# Designing a minibinder against a bacterial DUF5615 domain-containing protein

Target sequence: MSFLADESCDFSVIHALRSVGYPVKAVAEIYPSLPDEMVLELAVAENRLLITEDKDFGEWVFAHQHAMMGVLLIRYPASMRASMVAAVIDLIEGHATELDSSFTVLEPGRARIRKKFKD

Starting binder, 71 residues: QRQKIISQLKYLRSKLRKAKSKKEKKAILKQARELFKLYDRLFPDYYFEGNGGDDDYDDNEILAMLAMLPQ

Structure prediction before any mutation:
């Protein structure tokens, strides 16, 4: 499983994932100022799970009408960075196959994994 | 059942894309939130871990979930 972290994603998350051996591409390192719609296209093209902390992510994905693949939306207050990082690692190692192609929201004390809607 | 709710959500997605005012958009998002809550109650096939709070989905989550609907 490989990841794409947008510019909103705290580097401590990226570092932790790389430290345990996951491939992570960080937009801030490679494509600074890449428009959000291009970040989404890149995640799809490279088959990467998108990690974001952007509180406006839903507005961007809704406005751009792109096919959406797996997304991990992190919703932690800034005061809880250490527990956020630990929670991200635990989630990914425990639920990797469920996260693929799912919209996941990770908050202090819980995770909500929404699989693709069935027709 | 499932398809009827999904079809109604797709209709709300279309209305939301055409909406011009903040008030109209908020009303549509409120309707969509209630339908997603109903969907999850009837078809509990998503996973959550931890304490099961009864927090409502916020508007940003609703927008992302609407974008996930089949075309």

The site on this DUF5615 domain-containing protein has three parts. An exposed strand carrying Ala111 and Ile113, beside His95, pairs with the binder's strand. A basic patch of Arg75, Arg110, Arg112 and Arg114 meets acidic binder residues. A hydrophobic surface including Phe57, Val61, Phe62, Phe103 and Phe117 receives the binder's third helix, with further contacts from the first two helices.

None of these binders has been made or assayed; all structures and binding effects are computed. Each variant is compared with the working design, meaning the best one so far.

## 1. Y47W

The complex formed with the binder bearing Y47W is likely about as tight as the starting one. On the binder's strand, tryptophan keeps tyrosine's packing against target His95 and Ile113 and its backbone hydrogen bond to Ile113. The larger ring also reaches target Ala111, without evident benefit, so Tyr47 stays.

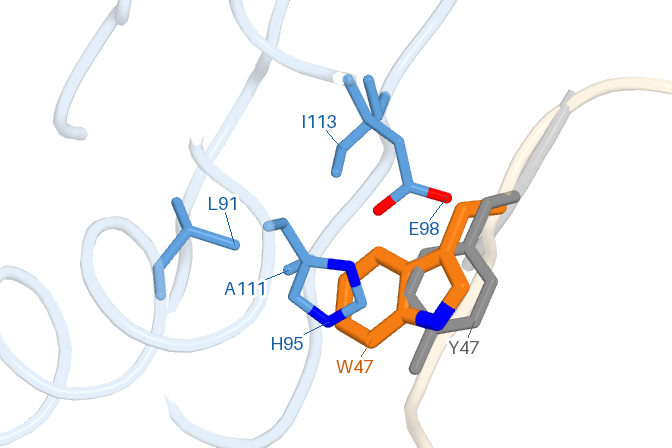
Y47W beside target His95, Ala111 and Ile113, with the old side chain gray, the new one orange and target residues blue. Throughout, dashed lines are the polar contacts of just the one model drawn; the text goes by what most predictions agree on, which may be fewer bonds.

## 2. R17I and D55N

The R17I/D55N mutant should bind much as the working design does. In the first helix, Ile17 still rests on target Phe62 but gives up arginine's hydrogen bond to that residue's backbone and its contact with Gln65. In the binder's loop, Asn55 loses the salt bridge to target Arg110 and only grazes Arg112. These polar contacts may be dispensable, or the two effects may cancel. Neither substitution is kept.

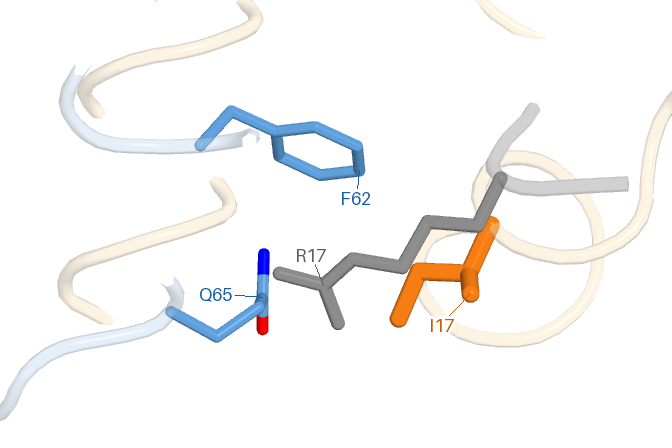
R17I beside target Phe62 and Gln65.

## 3. F48V and E49V

F48V and E49V, placed in the working design, shift predicted binding favorably. Both lie on the binder's strand. Position 48 moves its packing from target Arg112 to Arg110. Position 49 trades a hydrogen bond to target His95 for packing against it, and stays paired with the Ala111 backbone. Binder Asp45 gains a backbone hydrogen bond to target Lys115.

Valine's branched side chain favors an extended backbone, which may explain the longer pairing. Both substitutions are carried forward.

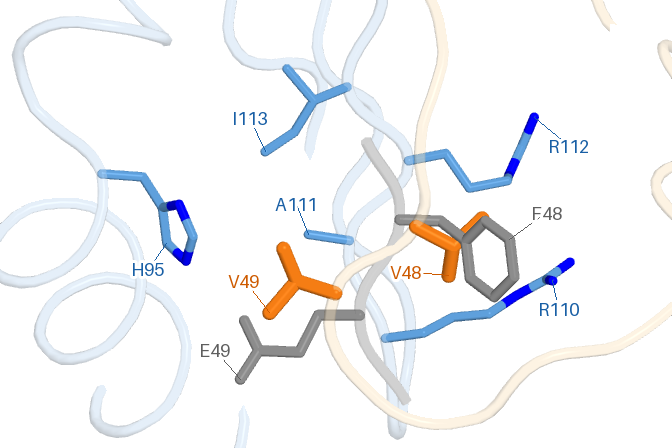
F48V and E49V with target His95, Arg110, Ala111 and Arg112.

## 4. N60Q and M68F

With N60Q and M68F, the complex is likely tighter than with the working design. Early in the third helix, Asn60 hydrogen-bonds to the backbone of target Lys55 and Gly58. The longer Gln60 bonds to the backbone of Gly58 and Glu59, and to the Glu59 side chain.

At the helix's other end, binder Met68 touches target Met68, Phe103 and Phe117. Phenylalanine leaves Phe117 but adds target Phe57, Val61, Ala67, Met69 and Val71, suggesting that its ring fills a hydrophobic pocket more completely. Both substitutions are kept, though their contributions cannot be separated here.

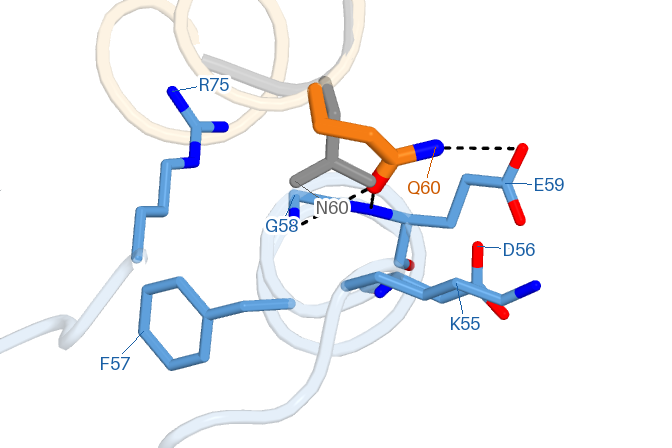
N60Q with target Lys55, Asp56, Gly58 and Glu59.

## 5. R17L and L66E

The R17L/L66E mutant should bind less avidly than the working design. Both binder positions still touch target Phe62, but Leu17 loses the hydrogen bond to its backbone and the contact with Gln65. Glu66, in the third helix, puts a charge against the aromatic ring where leucine offers a nonpolar surface. Since similar losses at position 17 are tolerated in variant 2, glutamate is the likelier cause. The pair is dropped.

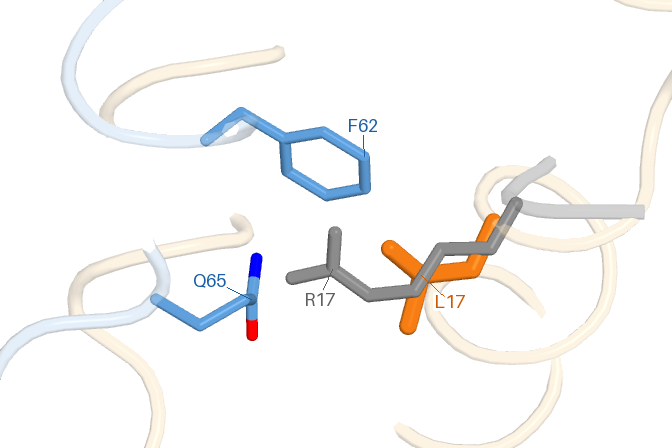
R17L beside target Phe62 and Gln65.

## 6. V49K

Placing V49K in the working design shifts computed binding unfavorably. Lysine forms a salt bridge with target Asp90 but gives up valine's packing on His95, and binder Asp45 loses its backbone bond to target Lys115. A salt bridge on a flexible side chain apparently does not repay those losses. Val49 stays.

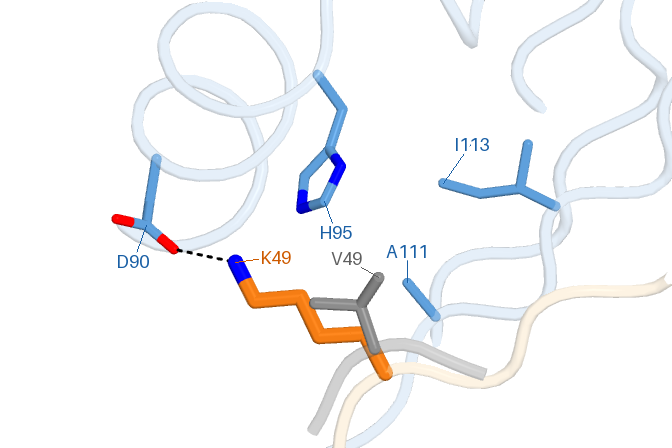
V49K with target Asp90, His95 and Ala111.

## 7. D45E and P70T

The binder bearing D45E and P70T likely forms a looser complex. Just before the binder's strand, Glu45 makes no lasting target contact, whereas Asp45 pairs with the Lys115 backbone. Near the binder's C-terminus, Thr70 keeps proline's contact with target Phe117 but not with Asp119. Either loss could matter, as could the removal of proline's rigidity. Neither substitution is kept.

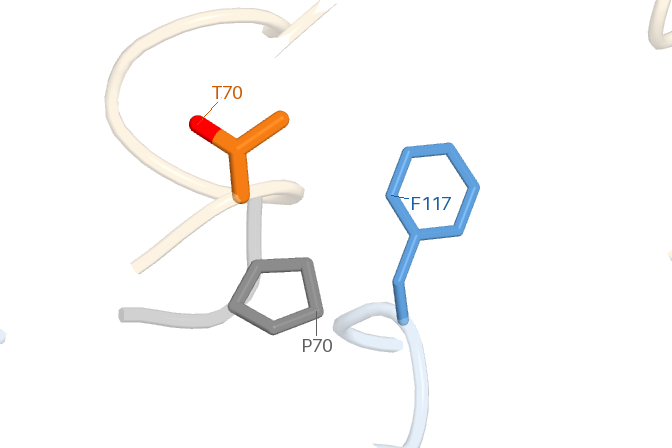
P70T beside target Phe117, with the old binder overlaid on the new pose.

## 8. Y39F

The Y39F mutant is expected to bind less avidly than the working design. This second-helix ring lies against target Phe117 with or without its hydroxyl, so the local contacts do not explain the result. Changes elsewhere include loss of a hydrogen bond from binder Tyr47 to target Glu98. Tyr39 is retained.

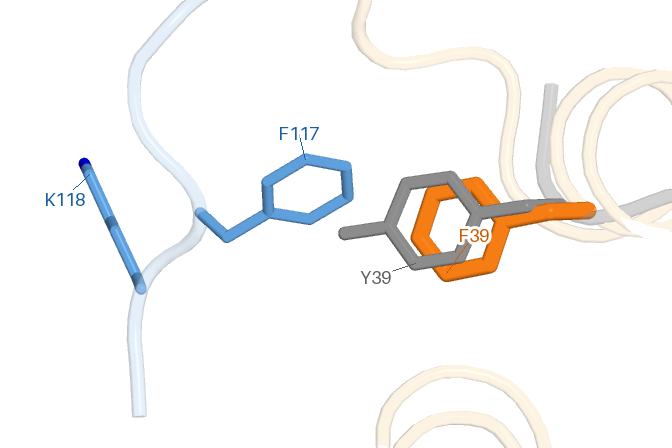
Y39F beside target Phe117 and Lys118.

## 9. V49Y and Q60N

Together, V49Y and Q60N move predicted binding in an unfavorable direction. Tyr49 touches target His95 and Ile113 and hydrogen-bonds to Glu98, but binder Tyr47 loses its own bond to Glu98, so the tyrosines may compete. Asn60 regains the target Lys55 backbone while losing the Glu59 side chain. Either substitution could be responsible, and both are discarded.

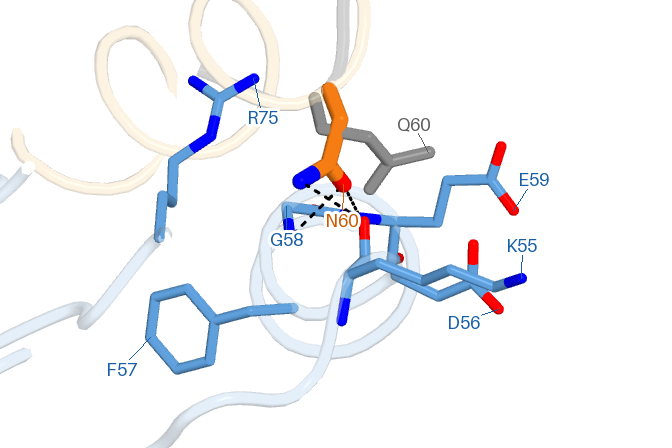
Q60N with target Lys55, Asp56, Gly58 and Glu59.

## 10. R17W and F68L

The complex containing R17W and F68L is likely looser than with the working design. Trp17 spreads over target Phe62, Ala63 and Gln65 but lacks arginine's hydrogen bond. Leu68 touches only target Met68, Phe103 and Phe117, as the original methionine does. An underfilled pocket is a plausible cause, although tryptophan may contribute. Arg17 and Phe68 stay.

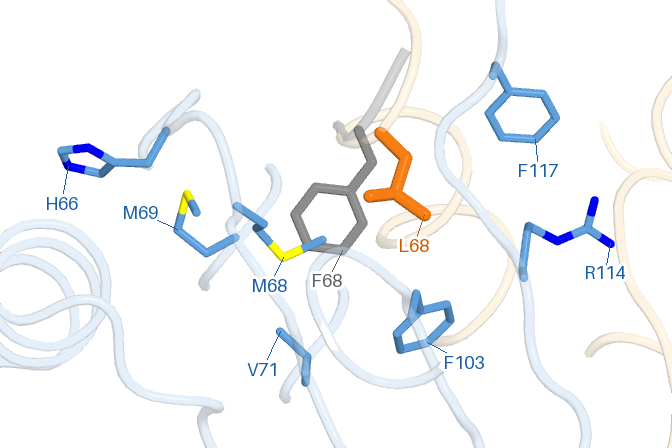
F68L with target Met68, Val71, Phe103 and Phe117.

## 11. R2K and F36Y

The R2K/F36Y mutant should hold the target less avidly. In the first helix, Arg2 leans on target Lys118, while Lys2 finds no stable partner. In the second helix, Tyr36 keeps phenylalanine's contact with target Phe117, and its hydroxyl gains no bond to the target. The backbone bond from binder Asp45 to target Lys115 also disappears. The cause is unresolved, and neither substitution is kept.

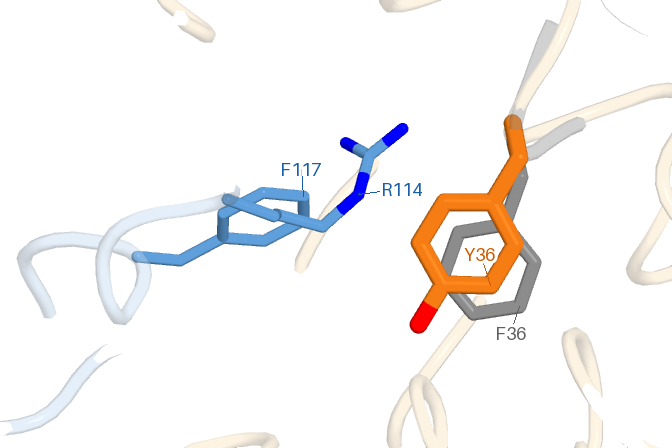
F36Y beside target Arg114 and Phe117.

## 12. A64I

A64I, introduced into the working design, shifts modelled binding unfavorably. Ala64 faces target Phe57 and Phe103 from the middle of the third helix. Isoleucine adds target Gly58 and Val61, but binder Gln60 loses its packing on Gly58, and binder Phe68 loses Phe57 and Val61. The extra bulk seems to gain contacts by displacing its neighbors. Ala64 stays.

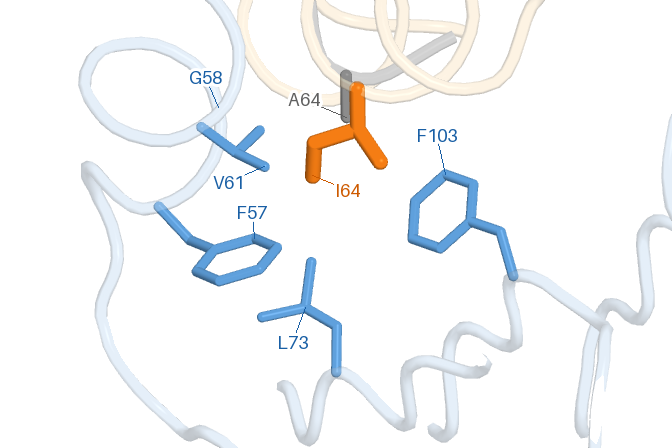
A64I with target Phe57, Gly58, Val61 and Phe103.

## 13. V49E

The binder bearing V49E likely forms a looser complex than the working design. Restoring glutamate replaces packing on target His95 with a hydrogen bond, and binder Asp45 again loses its pairing with target Lys115. This reversion isolates one half of variant 3 and indicates that Val49 contributes in its own right, perhaps by steadying the strand. Valine is retained.

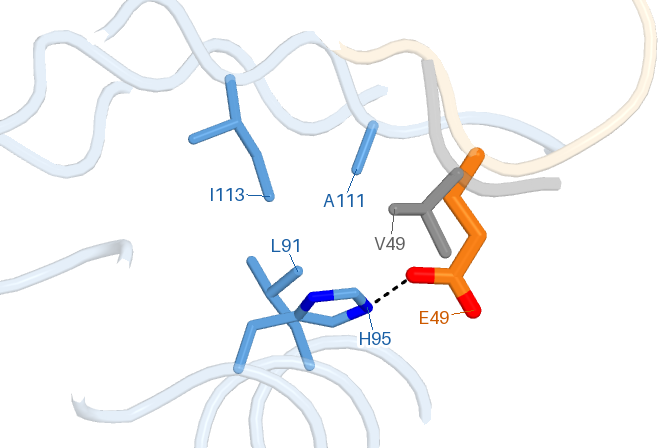
V49E with target His95, Ala111 and Ile113.

## 14. F68A

The F68A mutant should bind less avidly than the working design. Alanine touches only target Met68 and Phe117, abandoning pocket residues such as Phe57, Val61, Val71 and Phe103. With no accompanying substitution, this is direct support for the value of a large side chain here. Phe68 stays.

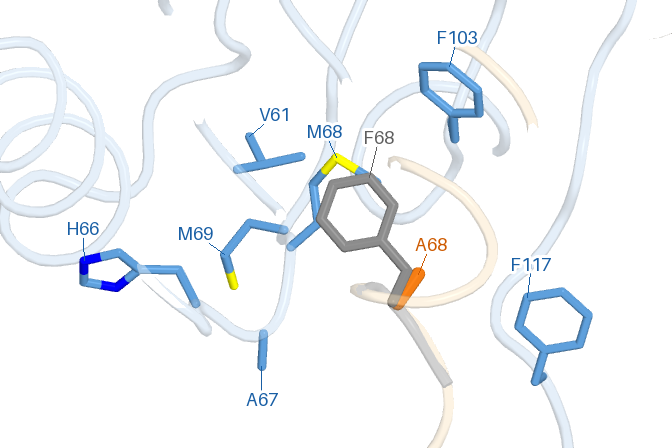
F68A with target Val61, Met68, Phe103 and Phe117.

## 15. D55R

D55R, placed in the working design, shifts predicted binding favorably. The loop exchanges aspartate's salt bridge to target Arg110 for one from arginine to target Glu107. Arg55 also packs along Glu107 and Arg110, and its backbone hydrogen-bonds to target Arg112. On the strand, binder Tyr47 gains a hydrogen bond to target His95.

The new positive charge sits near target Arg75, Arg110 and Arg112, yet the added contacts apparently outweigh the repulsion. A patch's net charge is therefore only a rough guide. D55R is carried forward.

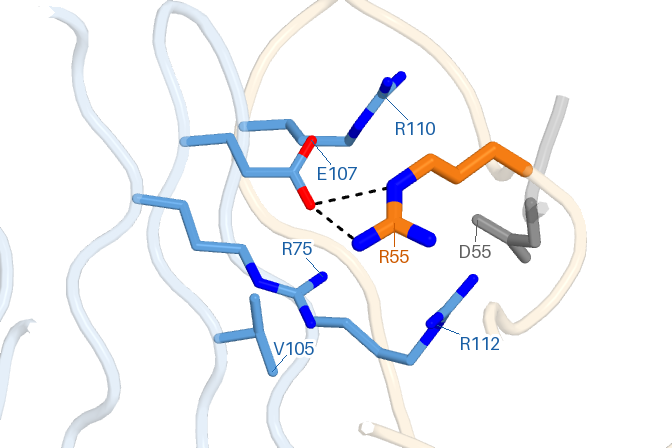
D55R with target Arg75, Glu107, Arg110 and Arg112.

## 16. G50N and F68Y

With G50N and F68Y, the complex is likely looser than with the working design. Just past the binder's strand, Gly50 brushes target Gly109, and asparagine adds only a glancing contact with Arg110. Tyr68 touches target Met68, Phe103 and Phe117 but loses the rest of the pocket. Its hydroxyl may suit that nonpolar space poorly, and the loop may need glycine's flexibility, since binder Gly52 loses its backbone bond to target Arg110. Neither is kept.

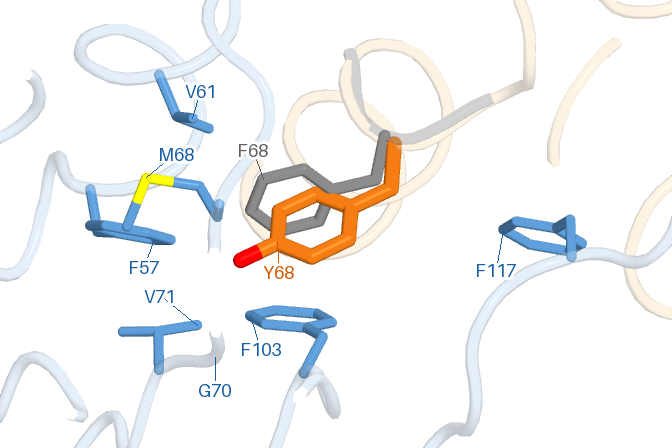
F68Y with target Phe57, Val61, Met68, Phe103 and Phe117.

## 17. Q60M and A67V

The Q60M/A67V mutant should bind far less avidly than the working design. Met60 still lies against target Asp56 and Glu59 but makes none of glutamine's hydrogen bonds. Binder Val67 touches target Val61 and Phe62, as alanine does, with more bulk. Lost polar anchoring and crowding could both disturb the third helix, and the pair is rejected.

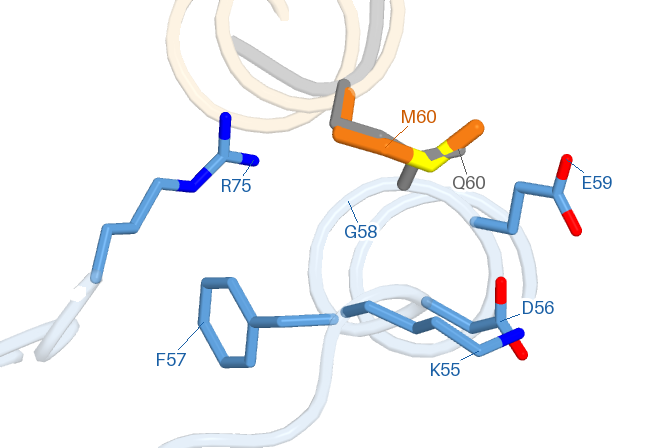
Q60M with target Asp56, Gly58 and Glu59.

## What the target wants from a binder

The best design is variant 15, which carries F48V, E49V, D55R, N60Q and M68F. It is predicted to bind far better than the starting design, and its interface is modelled with confidence.

Final sequence: QRQKIISQLKYLRSKLRKAKSKKEKKAILKQARELFKLYDRLFPDYYVVGNGGDRDYDDQEILAMLAFLPQ

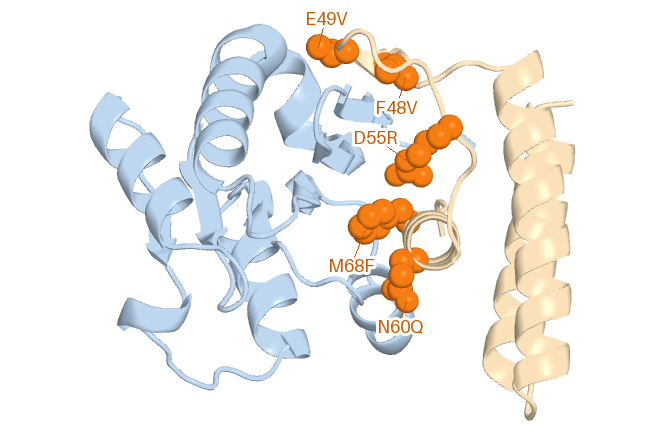
The whole final complex, with the target pale blue, the binder pale orange and side chains that differ from the start as orange spheres.

Along the target's exposed strand, the predictions favor extended backbone pairing, with valine at binder position 49 against target His95 in preference to lysine or glutamate. Binder Val48 accompanies it but is never tested alone, and position 47 accepts tyrosine or tryptophan. In the following loop, arginine is favored at 55, where it reaches target Glu107. Binder Asp40, Asp54, Asp58 and Glu61 supply salt bridges to the basic patch.

On the hydrophobic surface, the predictions favor phenylalanine at binder position 68, a small residue at 64 and tyrosine at 39. Evidence from paired substitutions, which is less certain, supports a hydrogen-bonding glutamine at 60, nonpolar leucine at 66 and alanine at 67. The changes to avoid, by these predictions, are shrinking or hydroxylating the side chain at 68, crowding the third helix's contact face, removing the hydrogen bonds at 60, and placing an acidic residue against target Phe62.